The starting design is an antibody Fv modelled against an MDMPI C-terminal domain-containing protein from Streptomyces. Its light chain lies across the target's strands, while its heavy chain meets acidic loops and the neighboring helices.

Target: MPESGHTWQKAFKGEPIEAAHVRLWTRGRVKHLDAPLIADELFVAVLGSGAEVIEMTLSTAGKRIRLTASGPEPLPLINSHGPGWMLVSGLADRVGLTTDECGLWAQLGTVR

Starting design: VH: QVQLVQSGAEVKKPGASVKVSCKASGYTSTSYRIHWVRQAPGQGLEWMGRIAFKFGLAKYAPRLQDRVTMTRDTSTSTVYMELSSLRSEDTAVYYCARRFSGPMGYWGQGTTVTVSS VL: DVVMTQSPLSLPVTLGQPASISCKSSQSVQLRTGPNLLNWFQQRPGQSPRRLIYWASSRDSGVPDRFSGSGSGTDFTLKISRVEAEDVGVYYCMQSAHFPYTFGQGTRLEIK

This is the structural model for those sequences.
Amino acid sequence: MPESGHTWQKAFKGEPIEAAHVRLWTRGRVKHLDAPLIADELFVAVLGSGAEVIEMTLSTAGKRIRLTASGPEPLPLINSHGPGWMLVSGLADRVGLTTDECGLWAQLGTVR
Amino acid sequence: QVQLVQSGAEVKKPGASVKVSCKASGYTSTSYRIHWVRQAPGQGLEWMGRIAFKFGLAKYAPRLQDRVTMTRDTSTSTVYMELSSLRSEDTAVYYCARRFSGPMGYWGQGTTVTVSS
Amino acid sequence: DVVMTQSPLSLPVTLGQPASISCKSSQSVQLRTGPNLLNWFQQRPGQSPRRLIYWASSRDSGVPDRFSGSGSGTDFTLKISRVEAEDVGVYYCMQSAHFPYTFGQGTRLEIK
């Protein structure tokens, strides 16, 4: 029996004020207490590249949650070492770059 | 209100270089890109490239990448576009444009560059 | 490069009548499964271009509601419900989904 899961995706303007909308969007879909903050930090990290649009993806598979923030172009190397990335790395189970290097992802375990 | 103010018109000879400035004024953030677009007389718009202001990282249209350089000065909120090895077909109005809710939401006034022998 | 093809290239219109401009792209300009990254610009005689529409249908602040954008994938339309004298100029579509960004040839709108 395949594991139950959902995927939500929404594009946000590449503007700092949209970070609050990203938190609300995330909070409305999963109960993990760190998920809204992690989504915000992923968004802000991609925003730092100057991306005009940032796609947020939220996926679930059983208790596992994956958040991804992607822009339209490959991220500069510097974005993966900023203060927000350090916070995400400390809170998430796993983190990384997307295969196309246009985004950052974080994976969370069980609901806290 | 954000304004982009560009440097004045330039007259250059073939083979020379030109450096056009674009200064942002008003409320600005470092999380933006400045695009450069040119328009030859009586012609349409051509995207030349953009620079991501925060890290100074630029990406250029392939047709121009060997002749164009984009830089920024964080202390003055100014970006620069330099085009080298000028030819007569580089005669155009050069615009800078900043993102706002999508690409190129604010535009500078344009800088006329005339390349003549 | 993604080729953007506008039609018509010249559009004489009677004041108060509608106008419609087509823009077709050689590839889809939809960002993954998100927004269509298709933008419309107006350039009045002797002026810098001005953006009217982003994400195919989102009107910029200060743009009159008589301007509307529609379409998806590869086919897009800019409509002006009632043309006014101030609408004279050249209209460009531009895709920002694929590098390099590319403009259509322009549509010159004139009053008959």

All structures and binding outcomes here are computed predictions, with no measurements behind them. Residues are numbered sequentially along each chain, not by an antibody scheme.

## Step 1: Light-chain Trp55→Ala

Light-chain Trp55, in CDR-L2, rests against the target's Ala11, Phe12, Lys13 and Val53. What happens when it becomes alanine?

The change is predicted to impair binding, so the starting design remains the current lead. No reliable pose emerges, but a methyl group probably cannot cover the strand surface as the indole does.

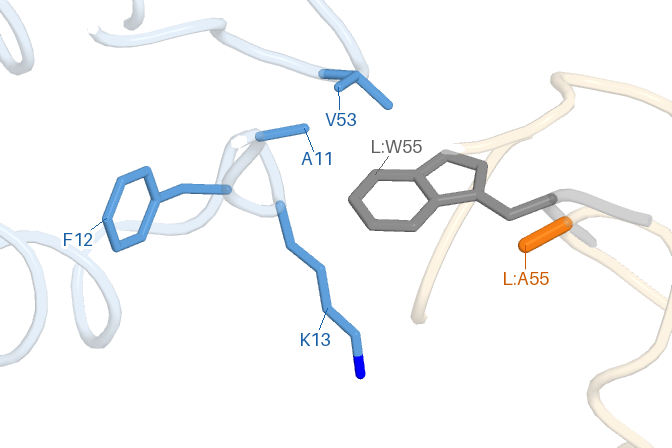
Light-chain Trp55→Ala, with the old side chain gray, the new one orange, and the target's Ala11, Phe12, Lys13 and Val53 blue. Only one of the repeated predictions is pictured each time, with dashes for its possible hydrogen bonds; only those that persist from model to model count as bonds in the text.

## Step 2: Heavy-chain Arg33→Asn

In CDR-H1, heavy-chain Arg33 hydrogen-bonds to the target backbone at Ser49 and Gly50 and forms salt bridges with target Glu52 and Glu73. How does asparagine compare?

It outperforms arginine in silico and is carried forward. Asn33 touches and hydrogen-bonds to target Gly50 and Glu52. Elsewhere, heavy-chain Phe55 gains contact with target Gly48, and light-chain Phe99 with target Glu73. The shorter side chain may let the surfaces settle closer, outweighing the lost salt bridges.

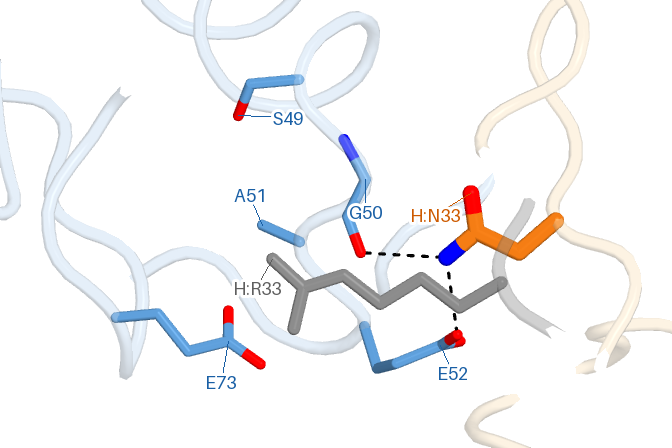
Heavy-chain Arg33→Asn beside target Ser49, Gly50, Glu52 and Glu73.

## Step 3: Light-chain Phe99→Lys

Light-chain Phe99, in CDR-L3, now leans on target Glu73. What does a positively charged lysine do here?

The change is predicted to be neutral and is not kept. Lys99 forms a salt bridge with target Glu73, which may merely repay the lost ring contact and the cost of removing water from both charges.

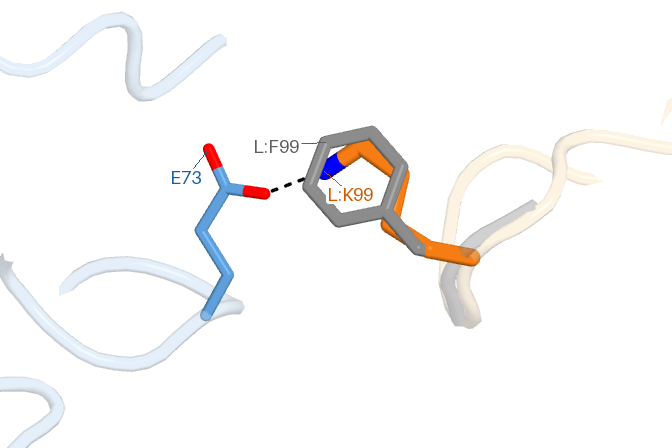
Light-chain Phe99→Lys beside target Glu73.

## Step 4: Light-chain Trp55→Tyr

Light-chain Trp55 still covers target Ala11, Phe12, Lys13 and Val53. How does another aromatic residue, tyrosine, fare?

It is far inferior by the score, and tryptophan stays. With no dependable pose, contacts cannot explain the size of the drop. Taken with the alanine result, it suggests that the site favors the indole's particular size and shape.

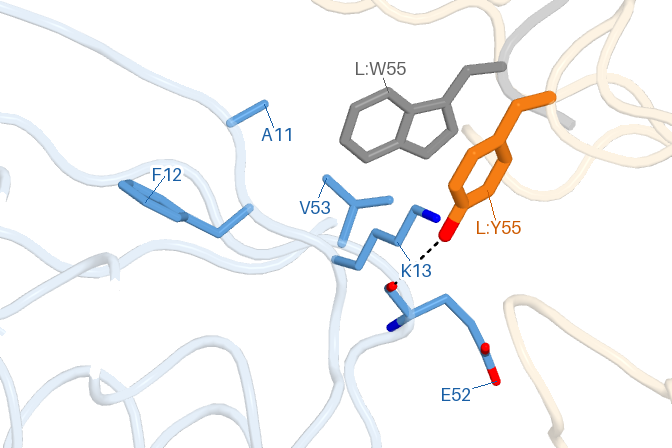
Light-chain Trp55→Tyr with target Ala11, Phe12, Lys13 and Val53.

## Step 5: Light-chain Ser96→Asn

Light-chain Ser96, in CDR-L3, only grazes target Pro72. Does the larger asparagine make a difference?

The modelled interface holds about level, and serine is retained. Asn96 brushes target Glu52 and Pro72. Heavy-chain Lys59 gains a salt bridge to target Glu73, while heavy-chain Arg99 loses one to target Glu52 and light-chain Phe99 leaves target Glu73. These shifts may cancel out.

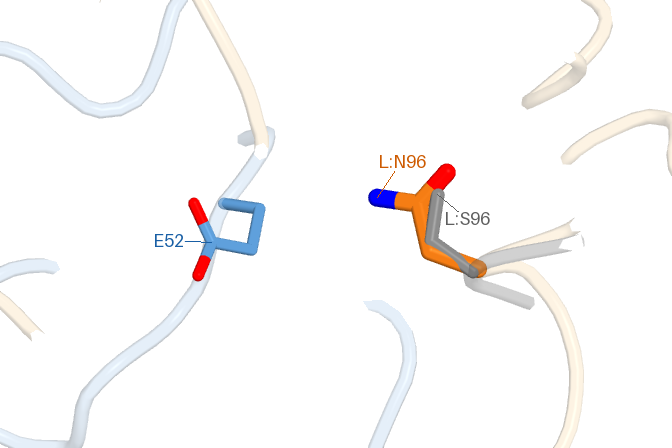
Light-chain Ser96→Asn near target Glu52.

## Step 6: Heavy-chain Arg99→Ser

Heavy-chain Arg99, in CDR-H3, hydrogen-bonds to the target backbone at Gly14 and Ala51 and pairs with the charge of target Glu52. What follows from substituting serine?

The modelled interface improves, and this variant becomes the current lead. Ser99 hardly reaches target Glu52, but heavy-chain Leu57 now meets target Ile78, and light-chain Arg32 hydrogen-bonds to the backbone of target Ser70. Accommodating a long, charged side chain may have cost more than its bonds returned.

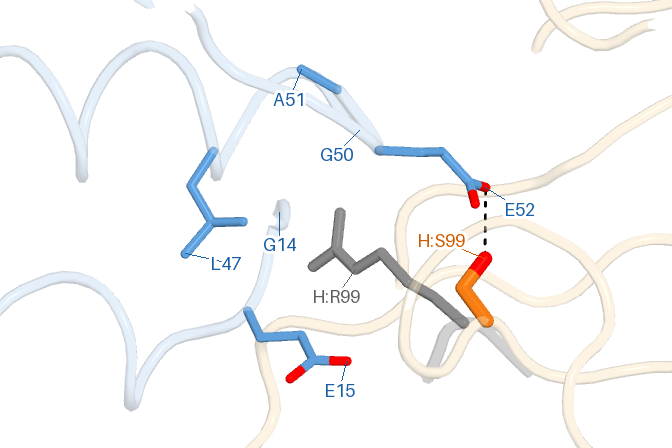
Heavy-chain Arg99→Ser with target Gly14, Ala51 and Glu52.

## Step 7: Heavy-chain Leu57→His

Heavy-chain Leu57, in CDR-H2, sits against target Pro76 and Ile78. How does this nonpolar patch respond to histidine?

The change is predicted to be neutral, so leucine remains. His57 keeps target Pro76 but loses Ile78, and light-chain Arg32 loses its bond to target Ser70. Added packing of heavy-chain Asn33 and Ser99 against target Glu52 may compensate.

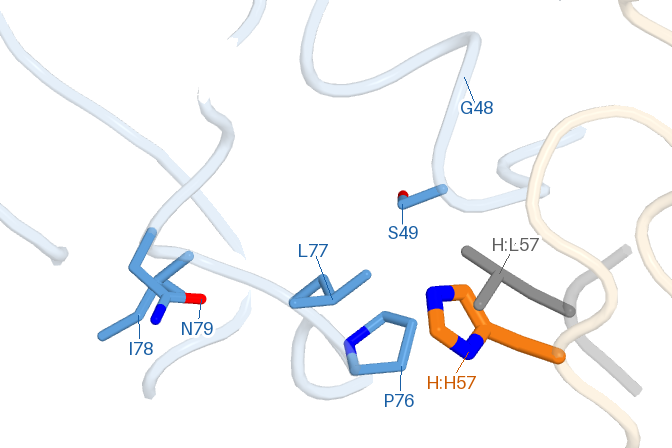
Heavy-chain Leu57→His near target Pro76, Leu77 and Ile78.

## Step 8: Heavy-chain Ser101→Arg

Heavy-chain Ser101, in CDR-H3, touches target Lys13 and hydrogen-bonds to target Glu15 through both backbone and side chain. What is the effect of arginine?

It is predicted to impair binding severely and is dropped. The complex cannot be placed with confidence. Although arginine could pair with target Glu15, its bulk may disrupt the close hydrogen bonding, and target Lys13 may repel it.

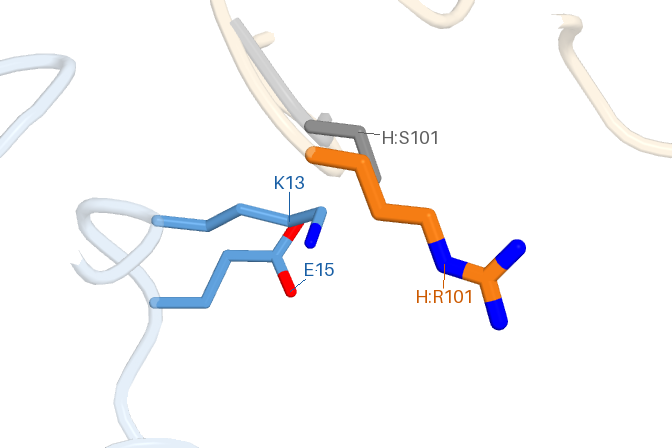
Heavy-chain Ser101→Arg with target Lys13 and Glu15.

## Step 9: Light-chain Leu31→Gly

In CDR-L1, light-chain Leu31 lies against target Val53 and Pro72. What happens when glycine removes the side chain?

The variant underperforms by a wide margin in silico, leaving the current lead unchanged. Gly31 makes no lasting target contact, and among other shifts, light-chain Arg32 loses its bonds to target Glu55 and Ser70. Leucine probably both supplies hydrophobic contact and positions its neighbor.

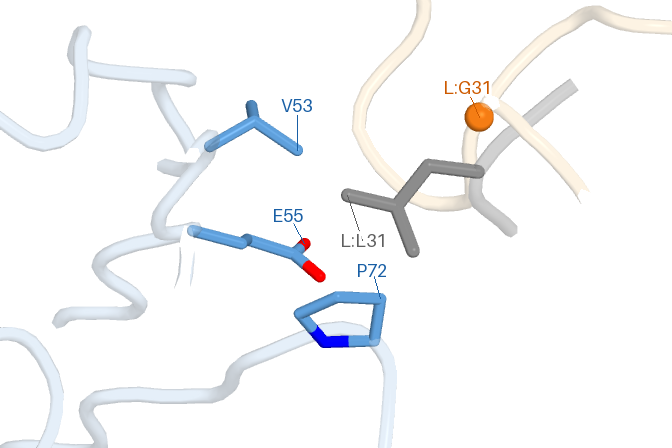
Light-chain Leu31→Gly with target Val53, Glu55 and Pro72.

## Step 10: Heavy-chain Asn33→Tyr

Heavy-chain Asn33 hydrogen-bonds to the target's Gly50 backbone and Glu52 side chain. How does tyrosine, also capable of hydrogen bonding, compare?

The modelled interface deteriorates sharply, and asparagine stays. There is no trustworthy pose to inspect, but since arginine also trails asparagine, space beside this target loop seems limited.

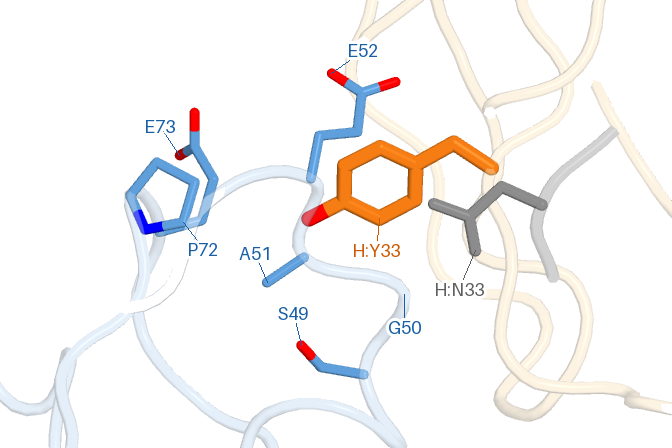
Heavy-chain Asn33→Tyr near target Gly50, Glu52 and Glu73.

## Step 11: Light-chain Arg32→Glu

Light-chain Arg32, in CDR-L1, forms a salt bridge with target Glu55 and hydrogen-bonds to the target backbone at Ser70 and Gly71. What does reversing its charge do?

The change is predicted to be strongly deleterious and is discarded. Glu32 makes only glancing contact with target Glu55, which light-chain Thr33 now engages, and packing is lost elsewhere in both chains. Glutamate is probably repelled by the target's acid, and it cannot donate hydrogen bonds to backbone carbonyls.

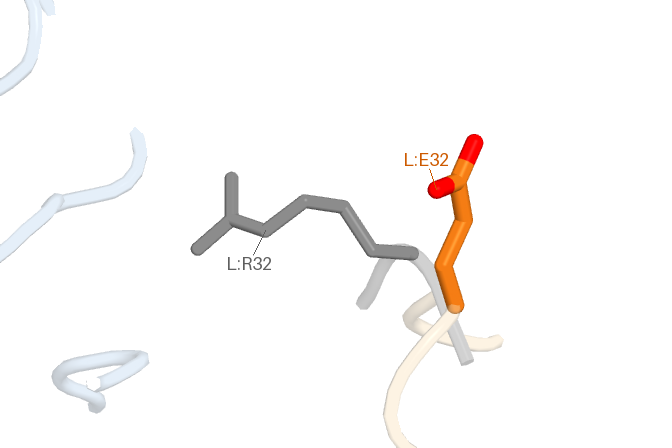
Light-chain Arg32→Glu, with the old binder superimposed on the new pose.

## Step 12: Heavy-chain Ser99→Lys

Heavy-chain Ser99 only skims target Glu52. How does lysine, longer and opposite in charge to that glutamate, perform?

It is inferior by the score, so serine is kept. Lys99 contacts target Glu52 and hydrogen-bonds to the target backbone at Gly14 and Ala51, much as arginine does. Both trail serine despite their extra contacts, suggesting a penalty for crowding or burying a long cation here.

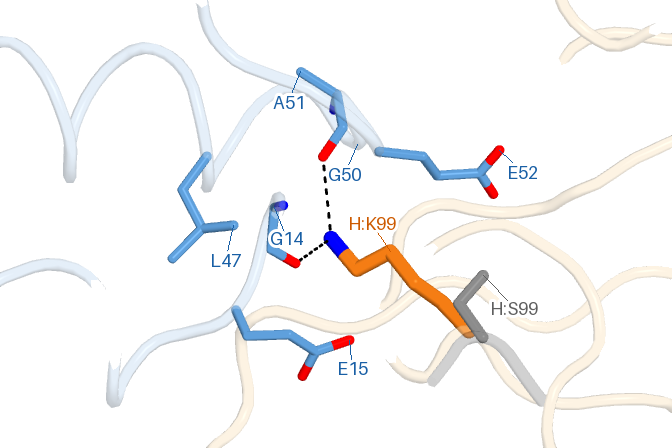
Heavy-chain Ser99→Lys with target Gly14, Ala51 and Glu52.

## Step 13: Light-chain Pro35→Gly

Light-chain Pro35, in CDR-L1, rests on target Ala11. What comes of exchanging it for glycine?

The variant greatly underperforms in silico and is set aside. Its pose is uncertain, but glycine plausibly both removes the contact and loosens a loop that proline holds in shape.

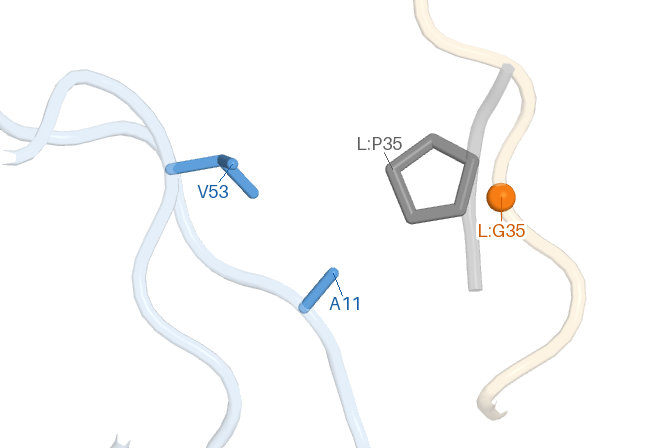
Light-chain Pro35→Gly near target Ala11 and Val53.

## Step 14: Heavy-chain Ser31→Tyr

Heavy-chain Ser31, in CDR-H1, touches target Pro16 and Leu47. How does a much larger tyrosine fare?

The change is predicted to be beneficial and is kept. Tyr31 retains both contacts and also reaches target Val44 and Gly48. Its ring probably covers a nonpolar helical surface that serine leaves partly exposed.

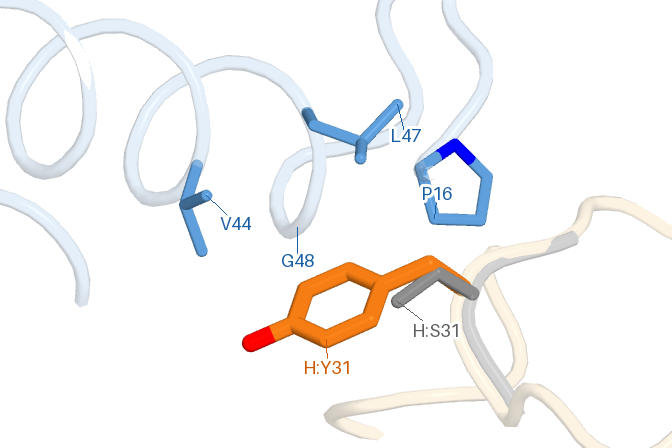
Heavy-chain Ser31→Tyr with target Pro16, Val44, Leu47 and Gly48.

## What the predictions favor

The best design combines heavy-chain Ser31→Tyr, Arg33→Asn and Arg99→Ser with the original light chain. It is far superior to the start by the score, and its interface is modelled with confidence.

Final design: VH: QVQLVQSGAEVKKPGASVKVSCKASGYTSTYYNIHWVRQAPGQGLEWMGRIAFKFGLAKYAPRLQDRVTMTRDTSTSTVYMELSSLRSEDTAVYYCARSFSGPMGYWGQGTTVTVSS VL: DVVMTQSPLSLPVTLGQPASISCKSSQSVQLRTGPNLLNWFQQRPGQSPRRLIYWASSRDSGVPDRFSGSGSGTDFTLKISRVEAEDVGVYYCMQSAHFPYTFGQGTRLEIK

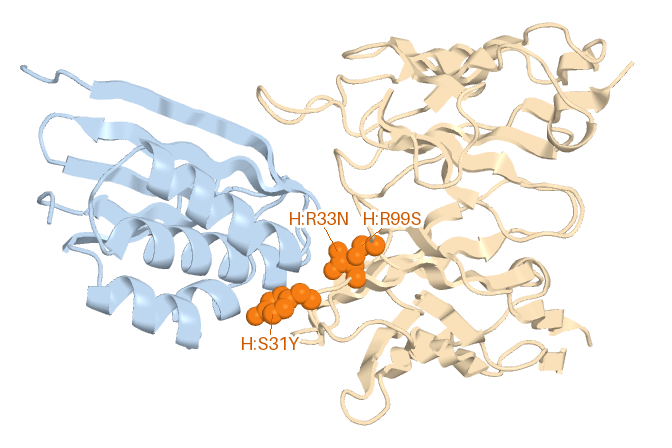
The final complex, with the target pale blue, the binder pale orange and the side chains that differ from the start as orange spheres.

On the heavy chain, the predictions favor tyrosine at 31 over the target's nonpolar helical patch, and compact polar residues facing its acidic loops: asparagine at 33 and serine at 99 near target Glu52, and serine at 101 beside target Glu15. Long cations fare worse at those three positions despite the complementary charge, as does tyrosine at 33.

On the light chain, they favor Trp55 across the target's strands, hydrophobic Leu31 against target Val53 and Pro72, rigid Pro35 on target Ala11, and positive Arg32 at target Glu55. Light-chain positions 96 and 99 and heavy-chain position 57 tolerate the alternatives tried. For predicted binding, the things to avoid are shrinking the light chain's nonpolar anchors, placing an acid opposite target Glu55, and crowding the target's acidic loops with large side chains.